Tuning a Minibinder Against a Head Protein

The starting design is a 64-residue minibinder whose three helices lie against a largely helical face of its target, a head protein.

Target sequence: MKQDYNPNDLKANKNNYFNIAYKILLYLKYCYENGIEVDPDILSSENIGISEKQFVLTLQMLLEDGYIKGVSLKPTIQGPTIICNIQDTYATSSGLQYLIENSMMHKAYKVSKEVRDWIPLLK

Starting binder sequence: SKAWDERLFLLAFSIEPNSPESLQEFMNALNDLIAIEAKKYGLSDEEIQKIQFKTSEKIAKAVQ

In silico complex, binder last:
């Protein structure tokens, strides 16, 4: 799904590395916790709302830093790099730690899951 | 419960991770879900408000 973007809105850098890494790591954590296979339509440049080049570079940085594994980036002859095995992508423990340390929103999200567990116990 | 996880995931996925405005949007949605879910277990409005307050305190501490 395309994200609405106003070119005149310079207040927020929504396409920076940290926000994109957050989205990728959050989705991978969600898949792991719920036993869901990674959906290539969700884990995609189109769904995140960025260019394919930026998506590939972000995946490369996450792979090089050891934050994700499973996906491969393959150069082509005189063409763009191809993303292989995107459905096999998973977050490493270092990637999960990075998510926790760099996201106020993830901290709030984690509490929300704990609250769900409280409600049945309050009867 | 899968609906709870999916709704909050989609919200957390769609918003900026370090914005106070995004945190408030998340908190508002969470409070609505708390009310819906707690009513399924027969909790009163007073009990629901207590959960919402406790949740807000816990999130404020976690975010600091």
């Amino acid at each position: 799904m395309k994200q609405d973007y106003n070119p005149n809105d310079l207040k927020a850098n929504k396409n920076n590395y940290f926000n994109i890494a957050y989205k990728i790591l959050l989705y991978l954590k969600y898949c792991y916790e719920n036993g869901i296979e990674v959906d290539p339509d969700i884990l995609s440049s189109e769904n995140i709302g960025i260019s394919e080049k930026q998506f590939v570079l972000t995946l490369q940085m996450l792979l090089e830093d050891g934050y994700i594994k499973g996906v491969s980036l393959k150069p082509t002859i005189q063409g763009p790099t191809i993303i292989c095995n995107i459905q096999d992508t998973y977050a490493t423990s270092s990637g999960l730690q990075y998510l926790i340390e760099n996201s106020m929103m993830h901290k709030a999200y984690k509490v929300s899951k704990e609250v769900r567990d409280w409600i049945p116990l309050l009867k | 419960s899968k609906a709870w996880d999916e709704r909050l995931f989609l919200l957390a996925f769609s918003i900026e991770p370090n914005s106070p405005e995004s945190l408030q949007e998340f908190m508002n949605a969470l409070n609505d879900l708390i009310a819906i879910e707690a009513k399924k277990y027969g909790l009163s409005d007073e009990e629901i408000q207590k959960i919402q307050f406790k949740t807000s305190e816990k999130i404020a501490k976690a975010v600091q």

The binder's first helix reaches from the target's Tyr22, Tyr27 and Tyr30 across to its Ser112 and Arg116. The following loop hydrogen-bonds to the target backbone around Met104, and the second and third helices cover a mostly nonpolar stretch running from there to target Lys123. All structures here are computed, and every verdict on binding is a prediction from a modelled interface, not a measurement. Each step makes one substitution in the current lead, the best binder so far.

We begin with glutamate 16 to glutamine, at a loop position that only grazes target Asn19 and Met105. Due to this substitution, the predicted interaction is undermined. Gln16 rests against target Lys14 and Asn19, but binder Pro17 loses its backbone hydrogen bond with target Met105. That loss, or the removal of a negative charge near a lysine, may outweigh the new contacts.

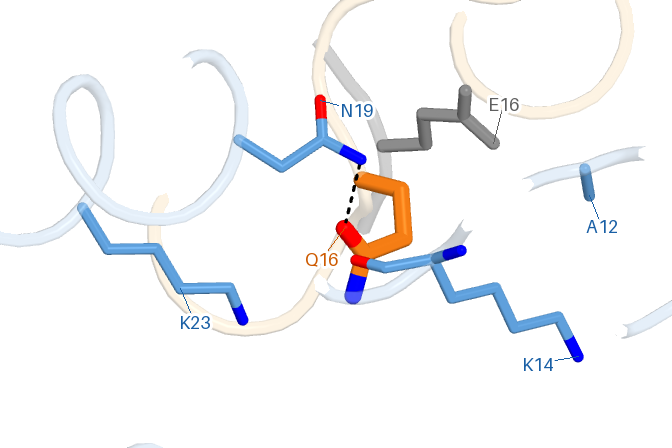
Glutamate 16 to glutamine near target Lys14, Asn19 and Lys23, with the old side chain gray, the new one orange and target residues blue. Each close-up shows one of several predicted models, with close polar atoms joined by dashes; some don't hold up in repeat predictions, and the text doesn't count them.

Next comes phenylalanine 9 to lysine, in the first helix, where the ring nestles against target Leu26, Tyr27 and Tyr30. Following this change, the target is expected to be bound far worse than by the current lead. No reliable pose emerges for the variant. A charged, flexible chain is probably a poor replacement for a ring in this hydrophobic patch.

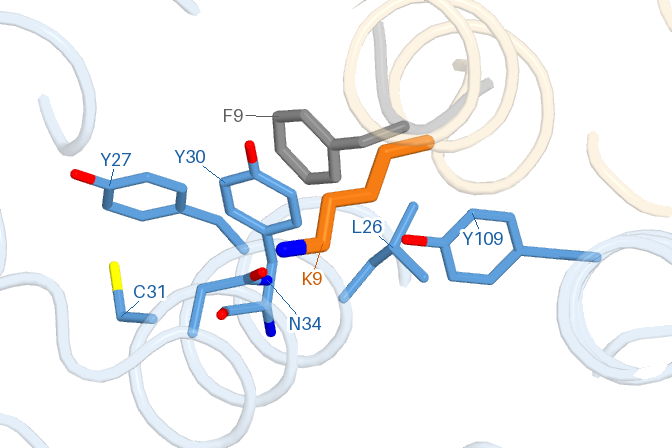
Phenylalanine 9 to lysine, overlaid on the earlier pose beside target Leu26, Tyr27 and Tyr30.

In the third helix, alanine 62 to proline changes a residue that just brushes target Lys107 and Val111. The predicted outcome is a large loss of affinity. The binder cannot be placed with confidence. Proline lacks the backbone hydrogen that a helix uses for bonding, so it may distort this end of the helix.

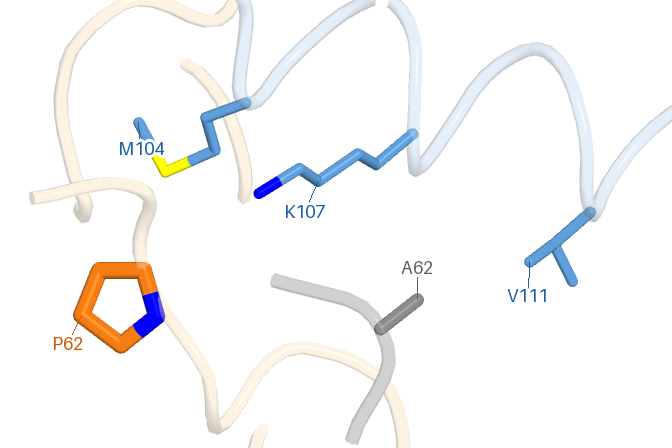
Alanine 62 to proline, overlaid on the earlier pose near target Met104, Lys107 and Val111.

Isoleucine 15 to glycine removes a loop side chain that leans on target Met105. In this variant, the binder's modelled hold on the target is much weaker. Gly15 makes no lasting contact, and although binder Ser22 now meets that methionine, binder Ala12 and Phe13 lose their backbone hydrogen bonds to target Tyr22 and Lys23. Glycine's flexibility may loosen the end of the first helix.

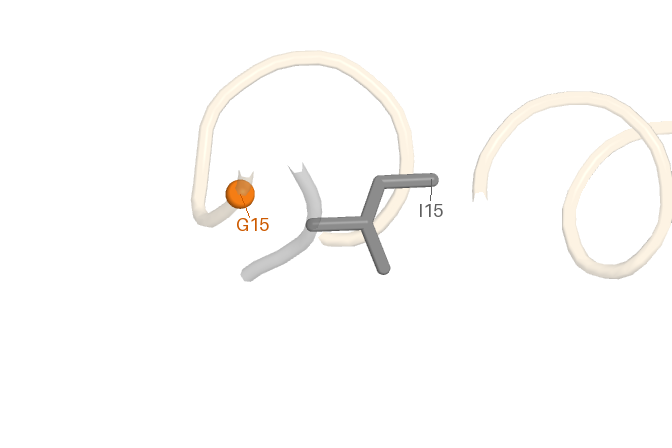
Isoleucine 15 to glycine, with the old binder overlaid on the new pose and no target residue close enough to draw.

Isoleucine 59 to leucine alters a third-helix residue seated against target Ala108 and Val111. Due to this swap, the computed interaction is severely undermined. There is no trustworthy pose to inspect. The two side chains share size and nonpolar character, which suggests that the position of the branch matters here.

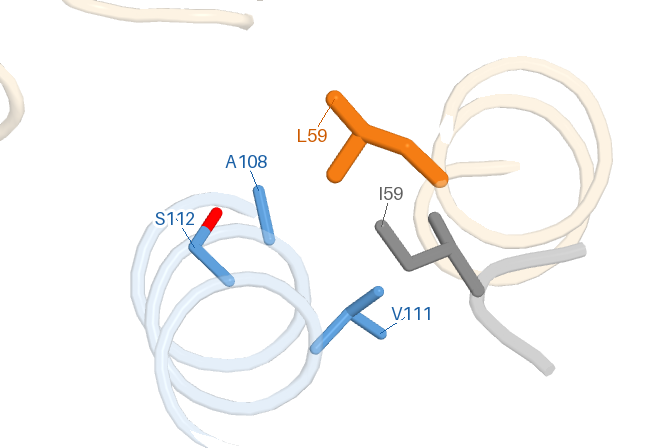
Isoleucine 59 to leucine beside target Ala108, Val111 and Ser112.

The next step is phenylalanine 13 to lysine. This first-helix residue lies against target Lys23 and Tyr27, and its backbone hydrogen-bonds to that lysine. After the substitution, the target is predicted to be bound much less well than by the current lead. The variant's placement is uncertain. Losing the ring probably costs packing, and a positive charge beside target Lys23 could add repulsion.

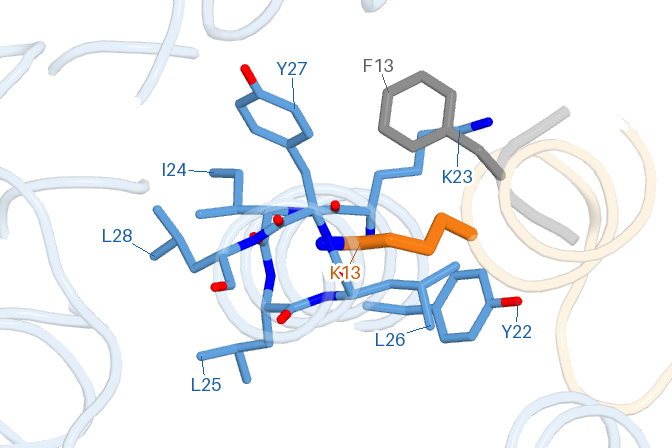
Phenylalanine 13 to lysine, overlaid on the earlier pose near target Tyr22, Lys23, Leu26 and Tyr27.

Arginine 7 to glutamine changes a first-helix residue with no consistent target contact. The predicted outcome is a gain of affinity, and this variant becomes the current lead. Gln7 does not engage the target either, but target Arg116 trades its salt bridge with binder Asp5 for one with binder Glu37, and binder Ala38 meets target Ile119. The benefit appears indirect, perhaps from a changed balance of charge around Arg116.

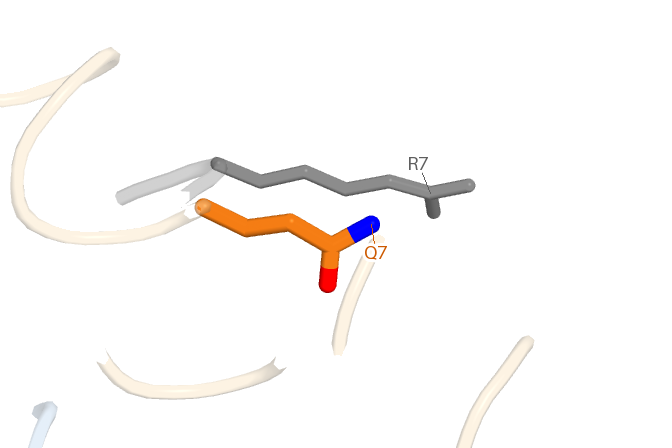
Arginine 7 to glutamine, with no target residue close enough to draw.

With Gln7 in place, asparagine 18 to glutamine lengthens a loop side chain that hydrogen-bonds to the backbone of target Met104. In this variant, the predicted hold on the target is far weaker. Gln18 loses the bond and only skims target Phe18, Asn19 and Asn102. The extra methylene probably carries the amide past its partner.

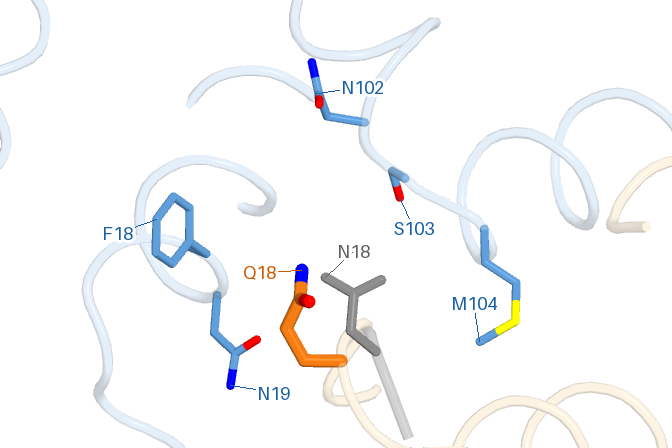
Asparagine 18 to glutamine among target Phe18, Asn19, Asn102 and Met104.

Phenylalanine 13 to glutamate returns to the ring that lies along target Lys23, with a backbone hydrogen bond to the same residue. Due to this substitution, the modelled interaction is badly undermined. No dependable pose results. Since both charges fare poorly here, the position likely depends on the ring's broad nonpolar surface, even with a lysine nearby.

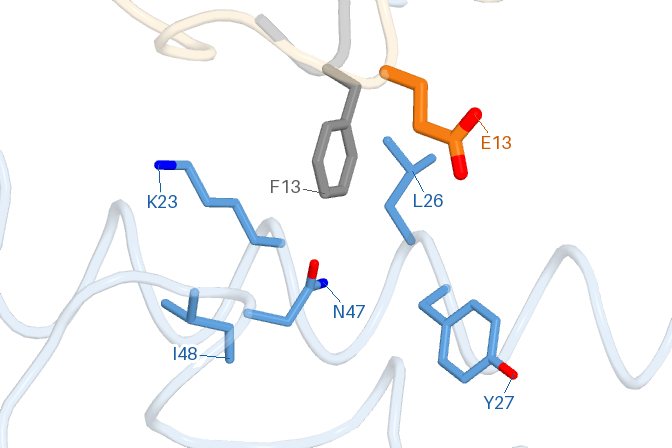
Phenylalanine 13 to glutamate near target Lys23, Leu26 and Tyr27.

In the second helix, leucine 30 to phenylalanine enlarges a side chain that touches target Ser112. Following this change, the target is expected to be bound worse than by the current lead. Phe30 reaches target Val115 as well as Ser112, but two hydrogen bonds disappear: binder Trp4 to the target Ser112 backbone, and binder Tyr41 to target Arg116. The larger ring may push its neighbours out of position.

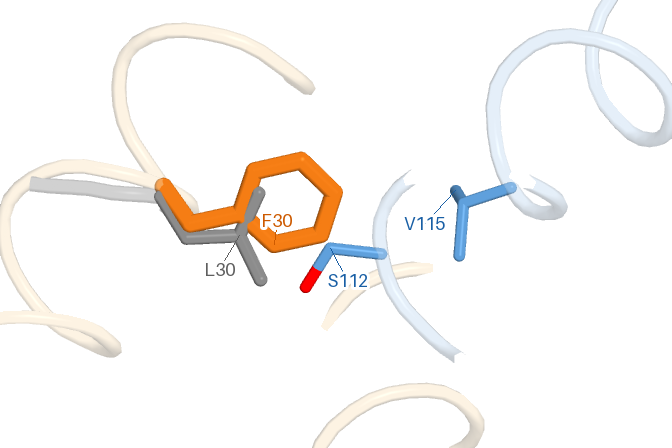
Leucine 30 to phenylalanine against target Ser112 and Val115.

Tryptophan 4 to tyrosine replaces a first-helix ring that hydrogen-bonds to the backbone of target Ser112 and rests on target Val115 and Arg116. The prediction is a gain of affinity, so Tyr4 joins Gln7 in the current lead. Tyrosine keeps the hydrogen bond and the arginine contact. Target Arg116 regains its salt bridge with binder Asp5 while releasing binder Glu37 and Tyr41. The smaller ring may let that arginine settle better against the first helix.

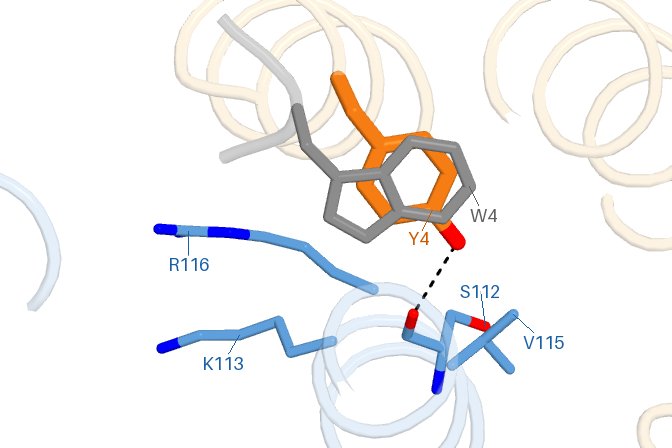
Tryptophan 4 to tyrosine beside target Ser112, Val115 and Arg116.

One helical turn along, leucine 8 to arginine changes a residue tucked against target Tyr109, Ser112 and Lys113. In the arginine variant, the computed hold on the target is much weaker. The complex has no convincing arrangement. A long, charged side chain probably fits poorly in this snug site, especially next to a lysine.

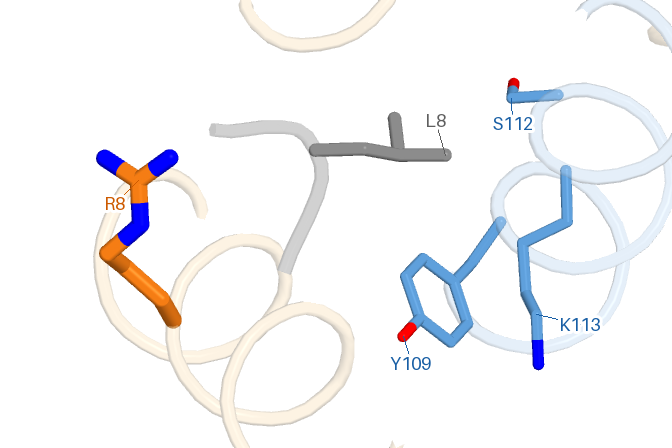
Leucine 8 to arginine, overlaid on the earlier pose with target Tyr109, Ser112 and Lys113.

Leucine 8 to methionine puts a different nonpolar chain where leucine meets those same three target residues. Owing to this change, the predicted interaction is greatly undermined. Met8 keeps target Tyr109 and Ser112 but loses Lys113, and binder Ala38 leaves target Ile119. New contacts, including binder Phe9 and Phe26 with target Tyr109, do not compensate. Together, the two substitutions suggest that leucine's compact, branched shape matters beyond its hydrophobicity.

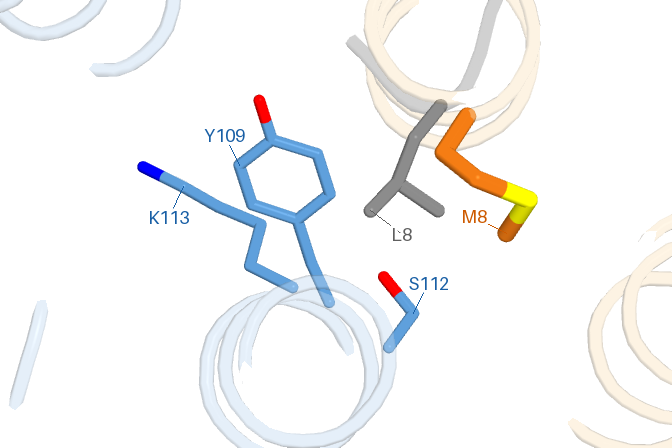
Leucine 8 to methionine with target Tyr109, Ser112 and Lys113.

At the binder's amino terminus, serine 1 to methionine replaces a residue in glancing contact with target Arg116. After this substitution, the target is predicted to be bound less well than by the current lead. Met1 finds no stable partner. Target Arg116 loses its packing with binder Asp5 and gains a salt bridge with binder Glu37, while binder Pro17 gains a backbone hydrogen bond with target Met104. These mixed changes do not clearly explain the result.

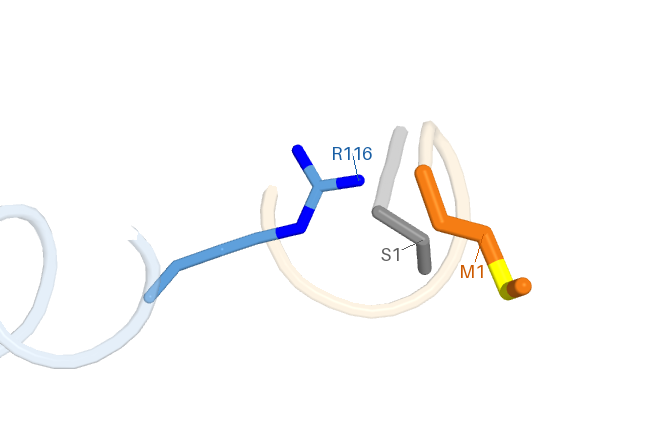
Serine 1 to methionine near target Arg116.

Isoleucine 15 to serine revisits the loop residue resting on target Met105. The predicted outcome is a gain of affinity, and Ser15 is carried into the current lead. Serine still touches the methionine, binder Glu16 forms a salt bridge with target Lys14, and binder Pro17 adds contact with target Ser103 and a backbone hydrogen bond with target Met104. A small side chain may let the loop seat more closely without making it as flexible as glycine does.

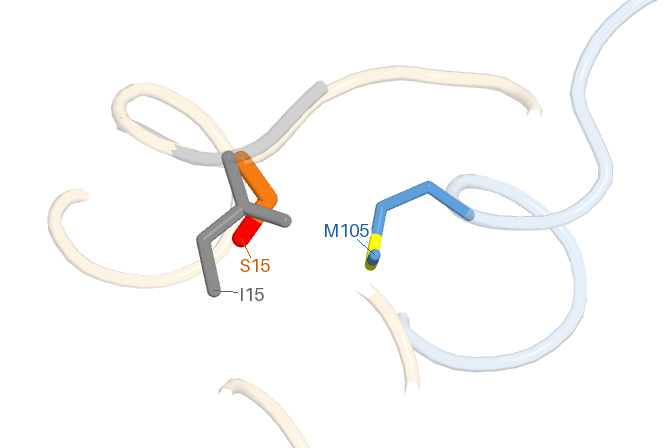
Isoleucine 15 to serine beside target Met105.

Alanine 62 to aspartate places a negative charge where the third helix lightly touches target Lys107 and Val111. In this variant, the modelled hold on the target is weaker. Asp62 still only brushes those residues and forms no salt bridge with the lysine. The contacts offer little explanation, though aspartate, like proline, suits a helix less well than alanine.

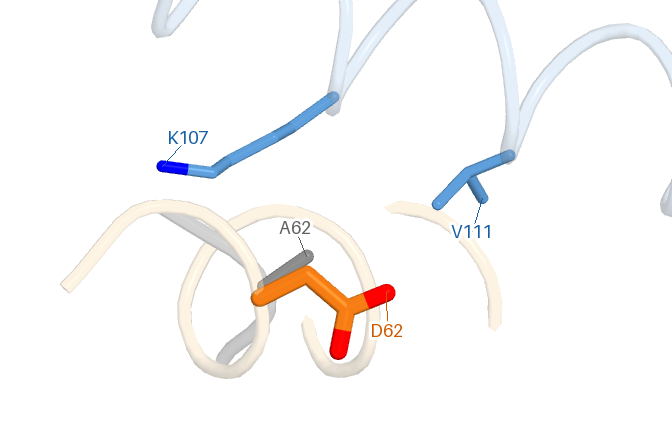
Alanine 62 to aspartate near target Lys107 and Val111.

Lysine 58 to glutamate reverses the charge of a third-helix residue lying across target Trp118. Due to this reversal, the predicted interaction is severely undermined. No reliable pose is found. Glutamate offers less hydrocarbon to the ring and may be repelled by target Glu114, the lysine's salt-bridge partner in the starting design.

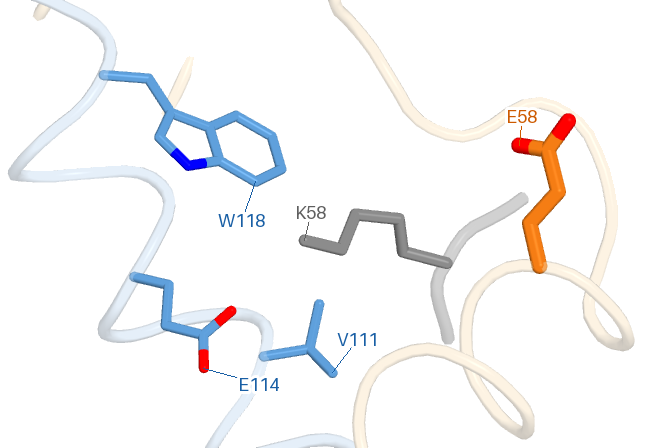
Lysine 58 to glutamate, overlaid on the earlier pose with target Val111, Glu114 and Trp118.

The best design overall combines arginine 7 to glutamine, tryptophan 4 to tyrosine and isoleucine 15 to serine. It has a confidently modelled interface and is predicted to bind far better than the starting design.

Final binder sequence: SKAYDEQLFLLAFSSEPNSPESLQEFMNALNDLIAIEAKKYGLSDEEIQKIQFKTSEKIAKAVQ

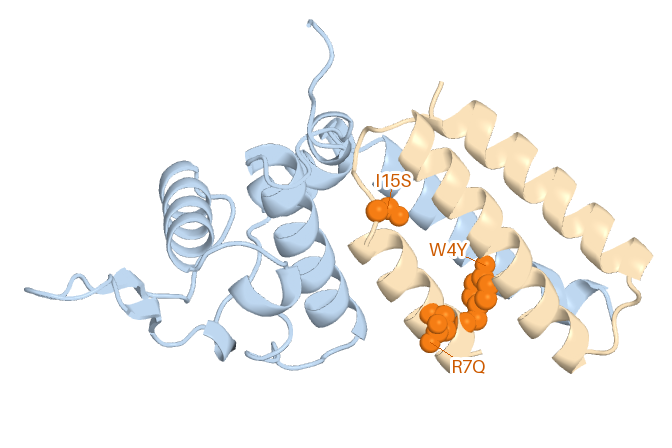
The whole final complex, with the target pale blue, the binder pale orange and the side chains that differ from the start as orange spheres.

Against this target, the predictions favor closely fitted nonpolar side chains at the heart of the interface. On the binder, that means aromatic rings at 9 and 13 for the patch around target Tyr27, leucines at 8 and 30 beside target Ser112, and isoleucine at 59 against target Ala108 and Val111. Shape counts, since even the nonpolar replacements at 8, 30 and 59 lower predicted affinity.

Around that core, the predictions favor binder Tyr4 bonding to the target backbone, with binder Asp5 paired to target Arg116, neutral glutamine at 7, and lysine at 58 over target Trp118. The binder's loop does best with a small serine at 15, glutamate at 16 facing target Lys14, and Pro17 and Asn18 holding the target backbone around Met104. The changes to avoid in the binder are charges at 8, 9 or 13, extra bulk at 1 or 30, glycine at 15, a neutral amide at 16, a longer amide at 18, an acid at 58, and proline or aspartate in place of the helix-friendly alanine at 62.